The target is the bacterial YcgL domain-containing protein ENI94_08890.

Target sequence: MNCAIYKGSKKADHYLYVEREDDFDQVPQHLLEMLGELSLVVNIVLNEERRLAQANVKKVMQSLTEQGYYFQVPPQPEIHGREYPSRSLR

Starting minibinder sequence: QSELDQLYELLEAAKKRIGDESARFLIRQAFVSLTGEAPFPPGYRLSLKEFKKYIKIVKEFIEELEKELQ

Modelled complex:
């Protein structure tokens, strides 16, 4: 499944996913107004085995199929003091 | 391979967006694709220096994967 990911000029860390570039026909007007000017971030291919860093791939694919878009709000901040892998890249 | 092609696309998109908050989104996705873990939390603000560091690391990973796939 193809996916085009956009960001808006008005809202940092908010992302709009659509199946095809420039296909916003099913996106609610108030959402488009809130996001402002959309710019393409990346095209990706989704499948059930792909891991997304900030979303659940199955939910994204379902929303694209059923609603024609997926809207991602900023993820919740992680618990303060949690340690991320620093240089364990082998 | 389609996974390697996706990694290249993520890397190139991140390089085009240095200084934009979407670059950290793209770097996180690249690392999750490579290692299964993101190197920083989703809300973490990166300096330009940190962006360049992570882009270099992703590029080096991709080059190592290419050698192993030959």
């Amino acid at each position: 499944m193809n996916c085009a990911i956009y960001k808006g000029s008005k809202k940092a860390d908010h992302y709009l996913y659509v199946e095809r570039e420039d296909d916003f026909d099913q996106v609610p007007q108030h959402l488009l107004e809130m996001l402002g000017e959309l710019s393409l971030v990346v095209n990706i291919v989704l499948n059930e085995e792909r891991r997304l860093a900030q979303a659940n791939v199955k939910k994204v694919m379902q929303s694209l199929t059923e609603q024609g878009y997926y809207f991602q709000v900023p993820p919740q901040p992680e618990i303060h003091g949690r340690e991320y892998p620093s240089r364990s890249l082998r | 391979q389609s996974e390697l092609d996706q990694l290249y696309e993520l890397l190139e998109a991140a390089k085009k967006r240095i200084g934009d908050e979407s670059a950290r989104f793209l770097i996180r996705q690249a690392f999750v694709s490579l290692t299964g873990e993101a190197p920083f939390p989703p809300g973490y603000r990166l300096s330009l220096k940190e962006f360049k560091k992570y882009i270099k690391i992703v590029k080096e990973f991709i080059e190592e994967l290419e050698k192993e796939l030959q």

All structures and binding effects described here are computed, and none has been measured.

The first variant carries the binder mutations Lys16Arg, Arg17His and Gly43Asp. In helix 1, Arg17 hydrogen-bonds to the backbone of target Leu40 and lies against Val41, while its neighbor Lys16 and the loop residue Gly43 have no steady partner. The variant comes out ahead in the prediction and becomes the parent sequence, the one on which further mutations are made. Arg16 only grazes target Val41, His17 target Leu40 and Val41, and Asp43 target Pro77. Such faint contacts do not explain the gain.

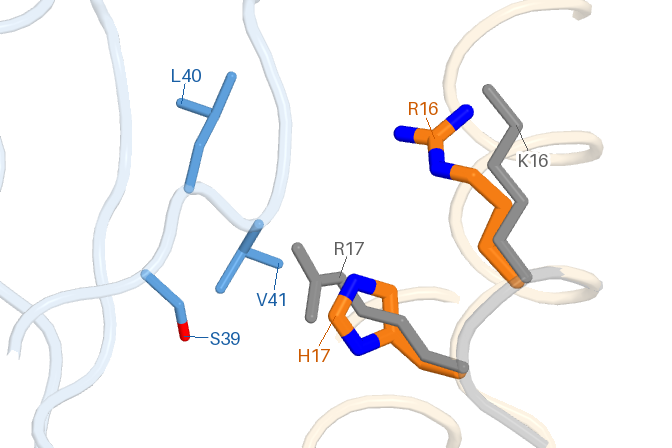
Arg17His and Lys16Arg near target Leu40 and Val41, with old side chains gray, new ones orange and target residues blue. Only one of the repeated predictions is pictured each time, with dashes for its possible hydrogen bonds; the text follows the consensus of the predictions, so the two can differ.

Arg24Lys and Val32Gln in helix 2 are tried with Gly36Ser in the following loop. Arg24 forms a salt bridge with target Asp13, Val32 rests on target Arg51 and Ala53, and the Gly36 backbone hydrogen-bonds to that same arginine. Predicted affinity falls sharply, and the parent sequence stays. No reliable binding arrangement emerges. Glutamine may be too polar for the valine's site, or the loop may need glycine's backbone freedom.

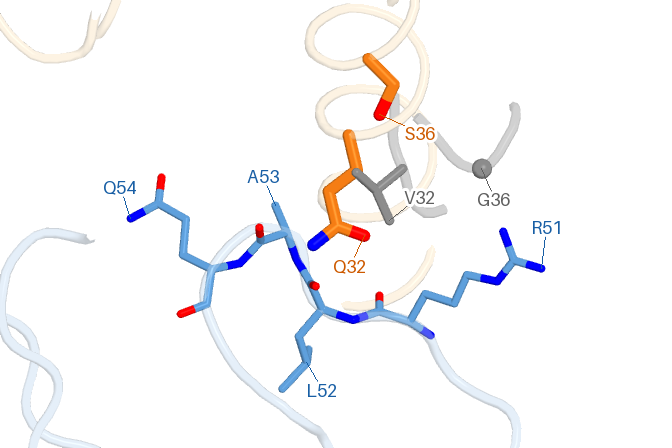
Val32Gln and Gly36Ser, overlaid on the parent's pose, with target Arg51 and Ala53.

The next variant combines Asp20Glu, Arg24Lys and Leu26Gln. The loop residue Asp20 pairs with target Lys7, Arg24 pairs with target Asp13, and Leu26 in helix 2 covers target Val41 and Val42. The result is a large predicted loss, so none is kept. The binder cannot be placed with confidence. A polar amide is plausibly a poor cover for two valines, though altering the reach of both salt bridges could also contribute.

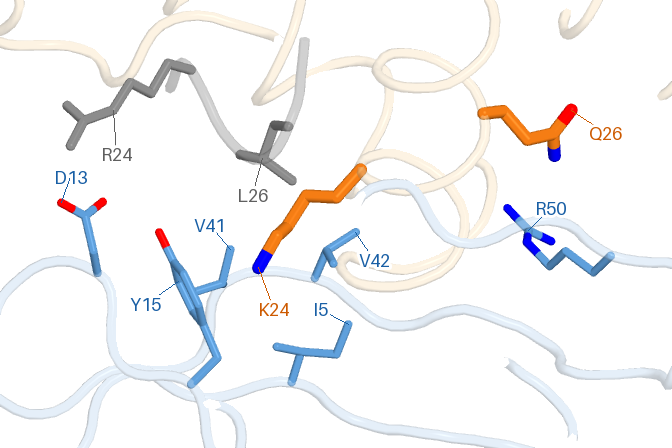
Leu26Gln and Arg24Lys, overlaid on the parent's pose, with target Asp13, Val41 and Val42.

Now consider Leu10Asp, His17Ile, Glu21Tyr and Asp43Glu. Glu21, at the start of helix 2, touches target Ala12 and hydrogen-bonds to the backbone of Asp13, close to its like charge. The other contacts are light: Leu10 with target Val42, Ile44 and Arg50, His17 with target Leu40 and Val41, and Asp43 with target Pro77. The set is computed to be strongly unfavorable and is dropped. Its geometry is uncertain, but aspartate at binder position 10 would bring a charge toward nonpolar side chains, which cannot replace the water it sheds.

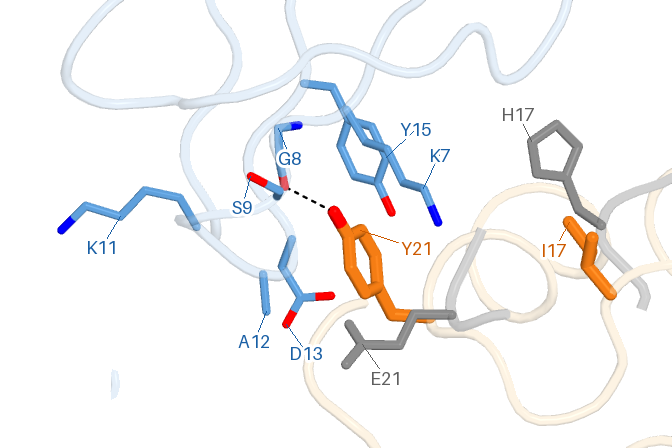
Glu21Tyr and His17Ile with target Lys7, Ala12, Asp13 and Tyr15.

Glu21Met, Arg24Ala and Ser33Arg all fall in helix 2. Glu21 and Arg24 engage the target's Ala12–Asp13 loop, and Ser33 brushes target Arg50 and Arg51. This variant comes out far behind in the prediction and is set aside. It yields no dependable complex. Alanine cannot keep the salt bridge to target Asp13, and the added arginine may be repelled by the two on the target.

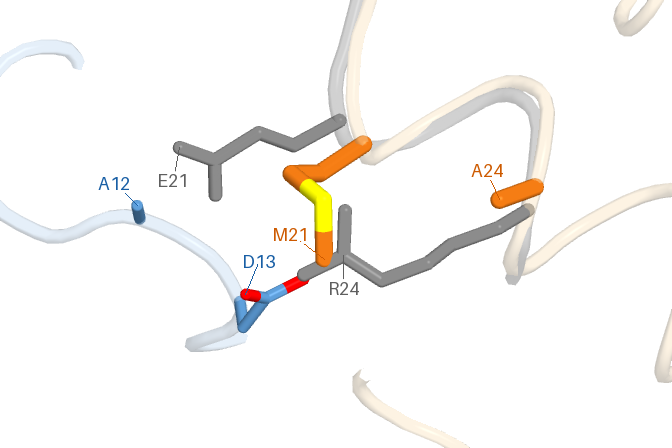
Glu21Met and Arg24Ala, overlaid on the parent's pose, with target Ala12 and Asp13.

Another variant brings together Glu9Asp, Glu21Asp, Leu26Ile and Gly36Pro. Glu9 in helix 1 lies on target Val42, Glu21 meets target Ala12 and Asp13, Leu26 covers target Val41 and Val42, and Gly36 bonds to target Arg51. The predicted effect is strongly negative, leaving the parent sequence unchanged. Without a trustworthy structure the cause is open: proline may distort the loop, the shorter acids may fall short, or isoleucine's branching may spoil the fit.

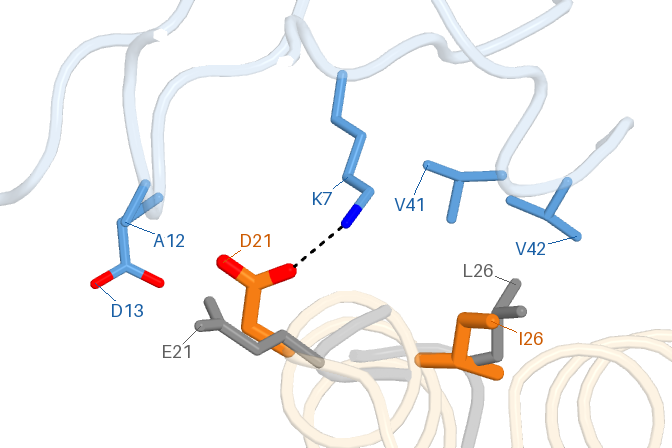
Glu21Asp and Leu26Ile with target Ala12, Asp13, Val41 and Val42.

Glu21Asp is next joined by Phe25Tyr and Leu26Phe. Phe25 sits against target Ile5, Tyr15 and Gln54, with Glu21 at the target's Ala12–Asp13 loop and Leu26 on its valine pair. Predicted affinity falls steeply, and the variant is discarded. The binder finds no well-defined position. Both aromatic substitutions add bulk, so this hydrophobic patch may have little spare room, although Glu21Asp could also be responsible.

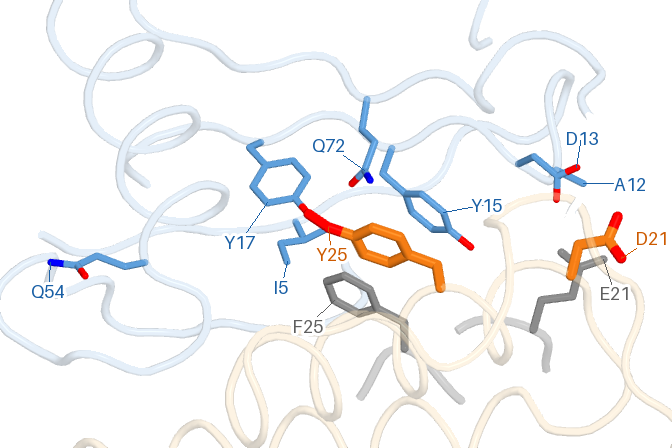
Phe25Tyr and Glu21Asp with target Ile5, Asp13, Tyr15 and Gln54.

Gln6Phe, His17Phe, Glu21Lys and Arg28Glu span the first two helices. Gln6 touches target Val45 and Arg50 and hydrogen-bonds to both, His17 skims target Leu40 and Val41, Glu21 meets target Ala12 and Asp13, and Arg28 bonds to target Gln54. The combination is computed to be unfavorable and is not kept. Phe6 now lies on target Ile44 and Arg50, and Phe17 on target Lys7 and Val41, while Glu28 retains the bond to target Gln54. Lys21 forms a salt bridge with target Asp13 as binder Arg24 loses its own. The new contacts may simply fail to repay those given up.

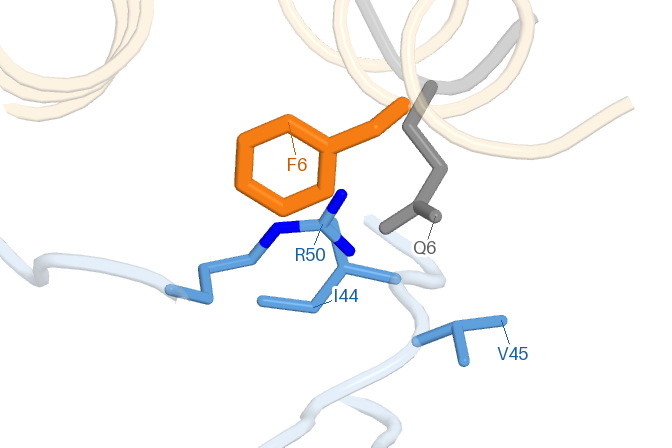
Gln6Phe with target Ile44, Val45 and Arg50.

Take next Tyr8Arg, Gln29Glu, Ser33Val and Lys53Arg. Gln29 in helix 2 rests on target Leu52 and Ala53 and hydrogen-bonds to the backbone of Arg51 and Ala53. Binder Ser33 grazes target Arg50 and Arg51, while binder Tyr8 and Lys53 make no lasting contact. Predicted affinity rises, and all four mutations enter the parent sequence. Glu29 keeps the packing and the bond to target Ala53, Val33 just reaches target Arg50, and neither new arginine finds a steady partner. An acid may suit this arginine-bearing target loop, but its contribution is not isolated.

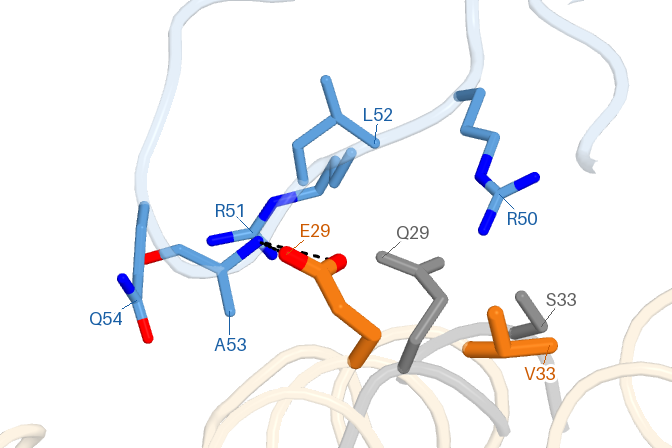
Gln29Glu and Ser33Val with target Arg50 through Gln54.

Arg28Pro and Glu29Asp change adjacent residues of helix 2. Arg28 hydrogen-bonds to target Gln54, and Glu29 holds target Leu52 and Ala53. A large predicted loss follows, and the pair is dropped. The modelled complex is unreliable. Proline probably disrupts the helix, and aspartate may be too short to reach the target backbone.

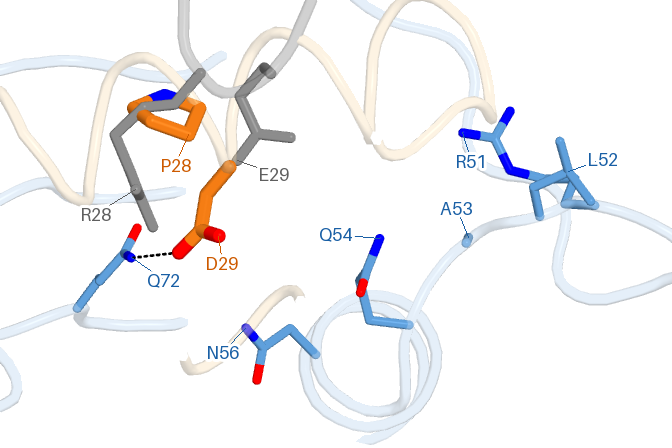
Glu29Asp and Arg28Pro with target Leu52, Ala53 and Gln54.

Arg28Val is paired with Ala38Leu. Arg28 supplies the bond to target Gln54, and the loop residue Ala38 lightly touches target Tyr84. The variant comes out behind in the prediction, so the parent sequence stands. The binder shifts, with Val28 on target Ala53 and Leu38 on target Arg51, while binder Glu21 loses a salt bridge it makes with target Lys7 in the parent. New packing at one end of the interface seems to cost contacts at the other.

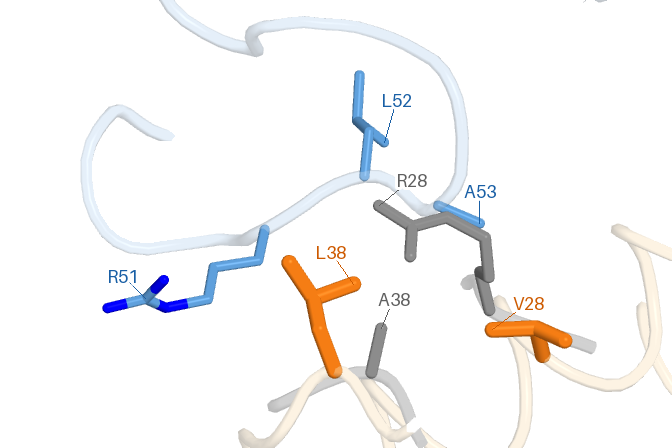
Ala38Leu and Arg28Val with target Arg51 through Ala53, the parent binder overlaid on the new pose.

The following variant contains Gln6Arg, Ser22Tyr, Phe25Gln and Pro41Tyr. Gln6 bonds to target Val45 and Arg50, Ser22 touches target Tyr15, Phe25 covers target Ile5 and Tyr15, and the loop residue Pro41 meets target Tyr84. These mutations are computed to be highly unfavorable and are left behind. No convincing placement is found. Possible causes include lost aromatic packing, crowding by Tyr22, and repulsion between binder Arg6 and target Arg50.

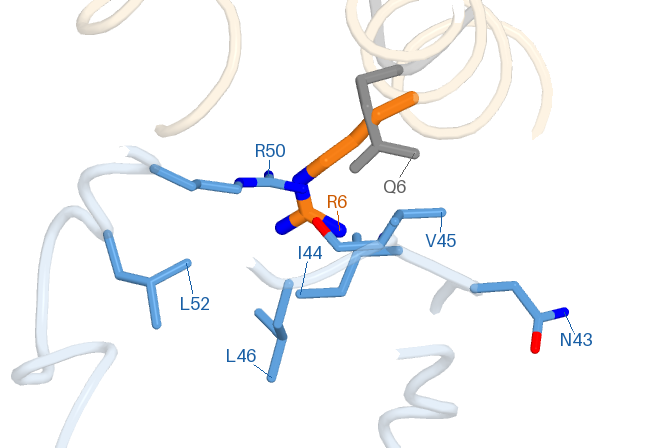
Gln6Arg, overlaid on the parent's pose, with target Ile44, Val45 and Arg50.

Glu9Thr and Ser22Ala each make a side chain smaller. Glu9 has only glancing contact with target Val42 and Asn43, and Ser22 in helix 2 lies against target Tyr15. The predicted effect is positive, and both join the parent sequence. Thr9 remains peripheral, whereas Ala22 settles against target Lys7 and Val41. Binder Gln1 reaches target Val45, though binder Gln6 loses its hydrogen bonds. Alanine favors helices and suits a nonpolar neighbor, which may explain the gain, but neither mutation is tested alone.

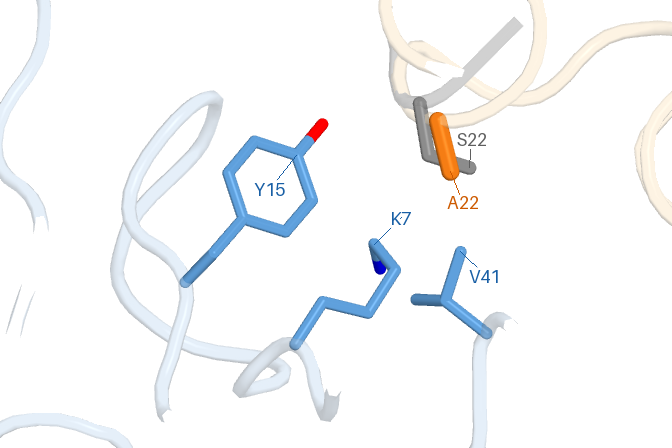
Ser22Ala with target Lys7, Tyr15 and Val41.

Glu21Ser comes with Phe61Leu. Glu21 forms a salt bridge with target Lys7 and touches Ala12, while Phe61 in helix 3 has no regular target contact. Predicted affinity falls, and neither is retained. Ser21 only skims target Ala12, Asp13 and Tyr15, and binder Ala22 loses touch with target Lys7. The missing charge pair is a likely cause, though Leu61 could also affect the binder's own fold.

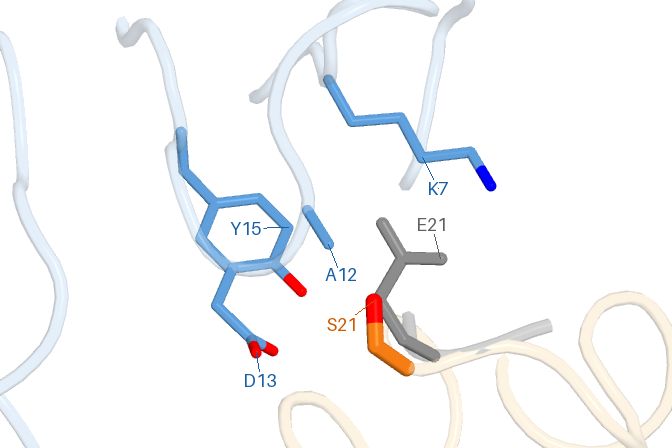
Glu21Ser with target Lys7, Ala12, Asp13 and Tyr15.

Next are Ala13Glu in helix 1 and Asp43Pro in the loop. Ala13 sits directly on target Val42, and Asp43 brushes target Pro77. The pair comes out far behind in the prediction and is abandoned. The binding geometry is unresolved. A long, charged side chain probably fits poorly where a methyl group meets valine, and proline may also reshape the loop.

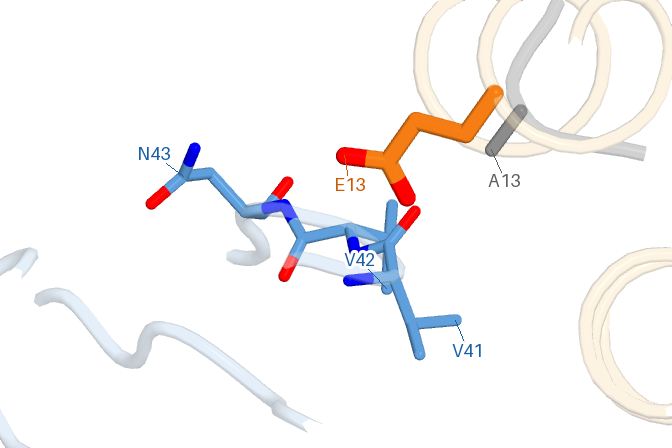
Ala13Glu, overlaid on the parent's pose, with target Val41, Val42 and Asn43.

Leu10Ala, Glu21Gln and Glu29Leu are tried together. Leu10 lies at the fringe of target Val42, Ile44 and Arg50, Glu21 pairs with target Lys7, and Glu29 rests on target Leu52 and bonds to the Ala53 backbone. The predicted loss is large, and the parent sequence is retained. No clear binding mode appears. Glutamine cannot form a salt bridge and leucine's side chain cannot hydrogen-bond, so helix 2 may lose its hold on both target loops.

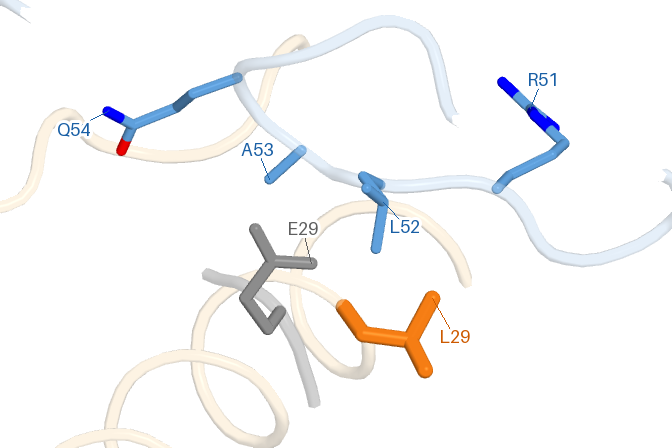
Glu29Leu, overlaid on the parent's pose, with target Arg51 through Gln54.

Ile18Arg is a single mutation in the loop between helices 1 and 2, where isoleucine makes no persistent target contact. It brings a predicted gain and is carried forward. Arg18 has no steady partner either, and binder Gly36 loses its bond to target Arg51. The gain belongs to this mutation, but the contacts do not account for it.

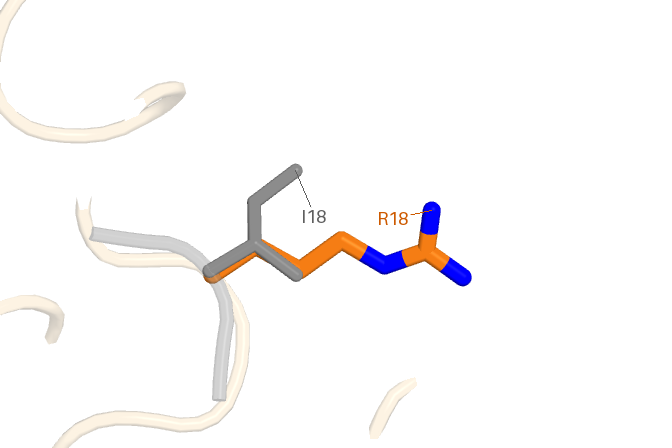
Ile18Arg, with no target residue close enough to be drawn.

Thr9Glu and His17Arg restore two starting residues in helix 1. Thr9 grazes target Val42 and Asn43, and His17 target Leu40 and Val41. The predicted effect is strongly negative, and the pair is rejected. Glu9 stays peripheral, while Arg17 regains its bond to the target's Leu40 backbone and its contact with Val41. Binder Gln6 recovers its hydrogen bonds, but binder Asp20 loses its salt bridge to target Lys7. That bridge may matter more than the added bonds, though the size of the loss is hard to explain.

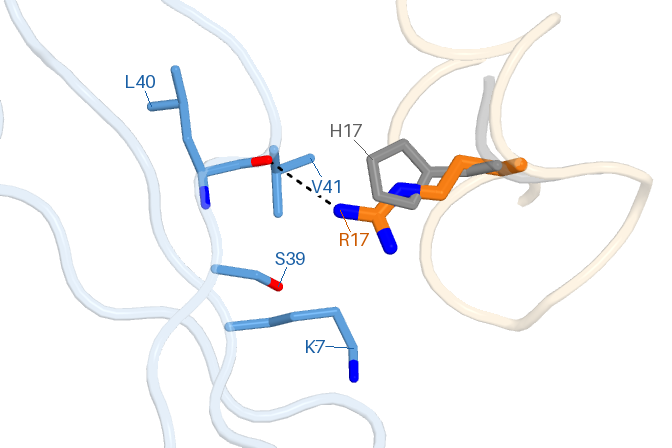
His17Arg with target Lys7, Leu40 and Val41, the parent binder overlaid on the new pose.

The best design is therefore the parent sequence established by Ile18Arg, which comes out far ahead of the start in the prediction and has a confidently modelled interface. It also carries Tyr8Arg, Glu9Thr, Lys16Arg, Arg17His, Ser22Ala, Gln29Glu, Ser33Val, Gly43Asp and Lys53Arg.

Final sequence: QSELDQLRTLLEAAKRHRGDEAARFLIREAFVVLTGEAPFPPDYRLSLKEFKRYIKIVKEFIEELEKELQ

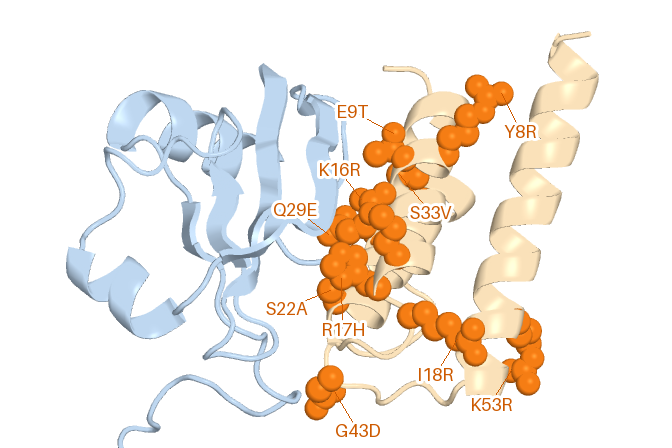
The final complex, with the target pale blue, the binder pale orange and side chains that differ from the start as orange spheres.

The predictions favor a binder whose helix 2 offers a closely fitted hydrophobic center flanked by polar contacts. Since most mutations come in groups, the preferences at individual positions are inferences. In the center, Phe25 covers target Ile5 and Tyr15, while Leu26 and the small Ala22, helped by Ala13 from helix 1, cover the target's Val41–Val42 strand. On one flank, acids at binder positions 20 and 21 pair with target Lys7, and Arg24 pairs with target Asp13. On the other, Arg28 bonds to target Gln54, Glu29 reaches the backbone of target Ala53, and the nonpolar Val32 rests on target Arg51 and Ala53.

The predictions disfavor variants that put charge, polar amides or extra bulk in the center, shorten or neutralize the flanking charged residues, place proline in helix 2, or replace binder Gly36. At the edge of the interface, they favor the binder's lightly touching Thr9 and His17 over glutamate and arginine, even though that arginine adds a hydrogen bond.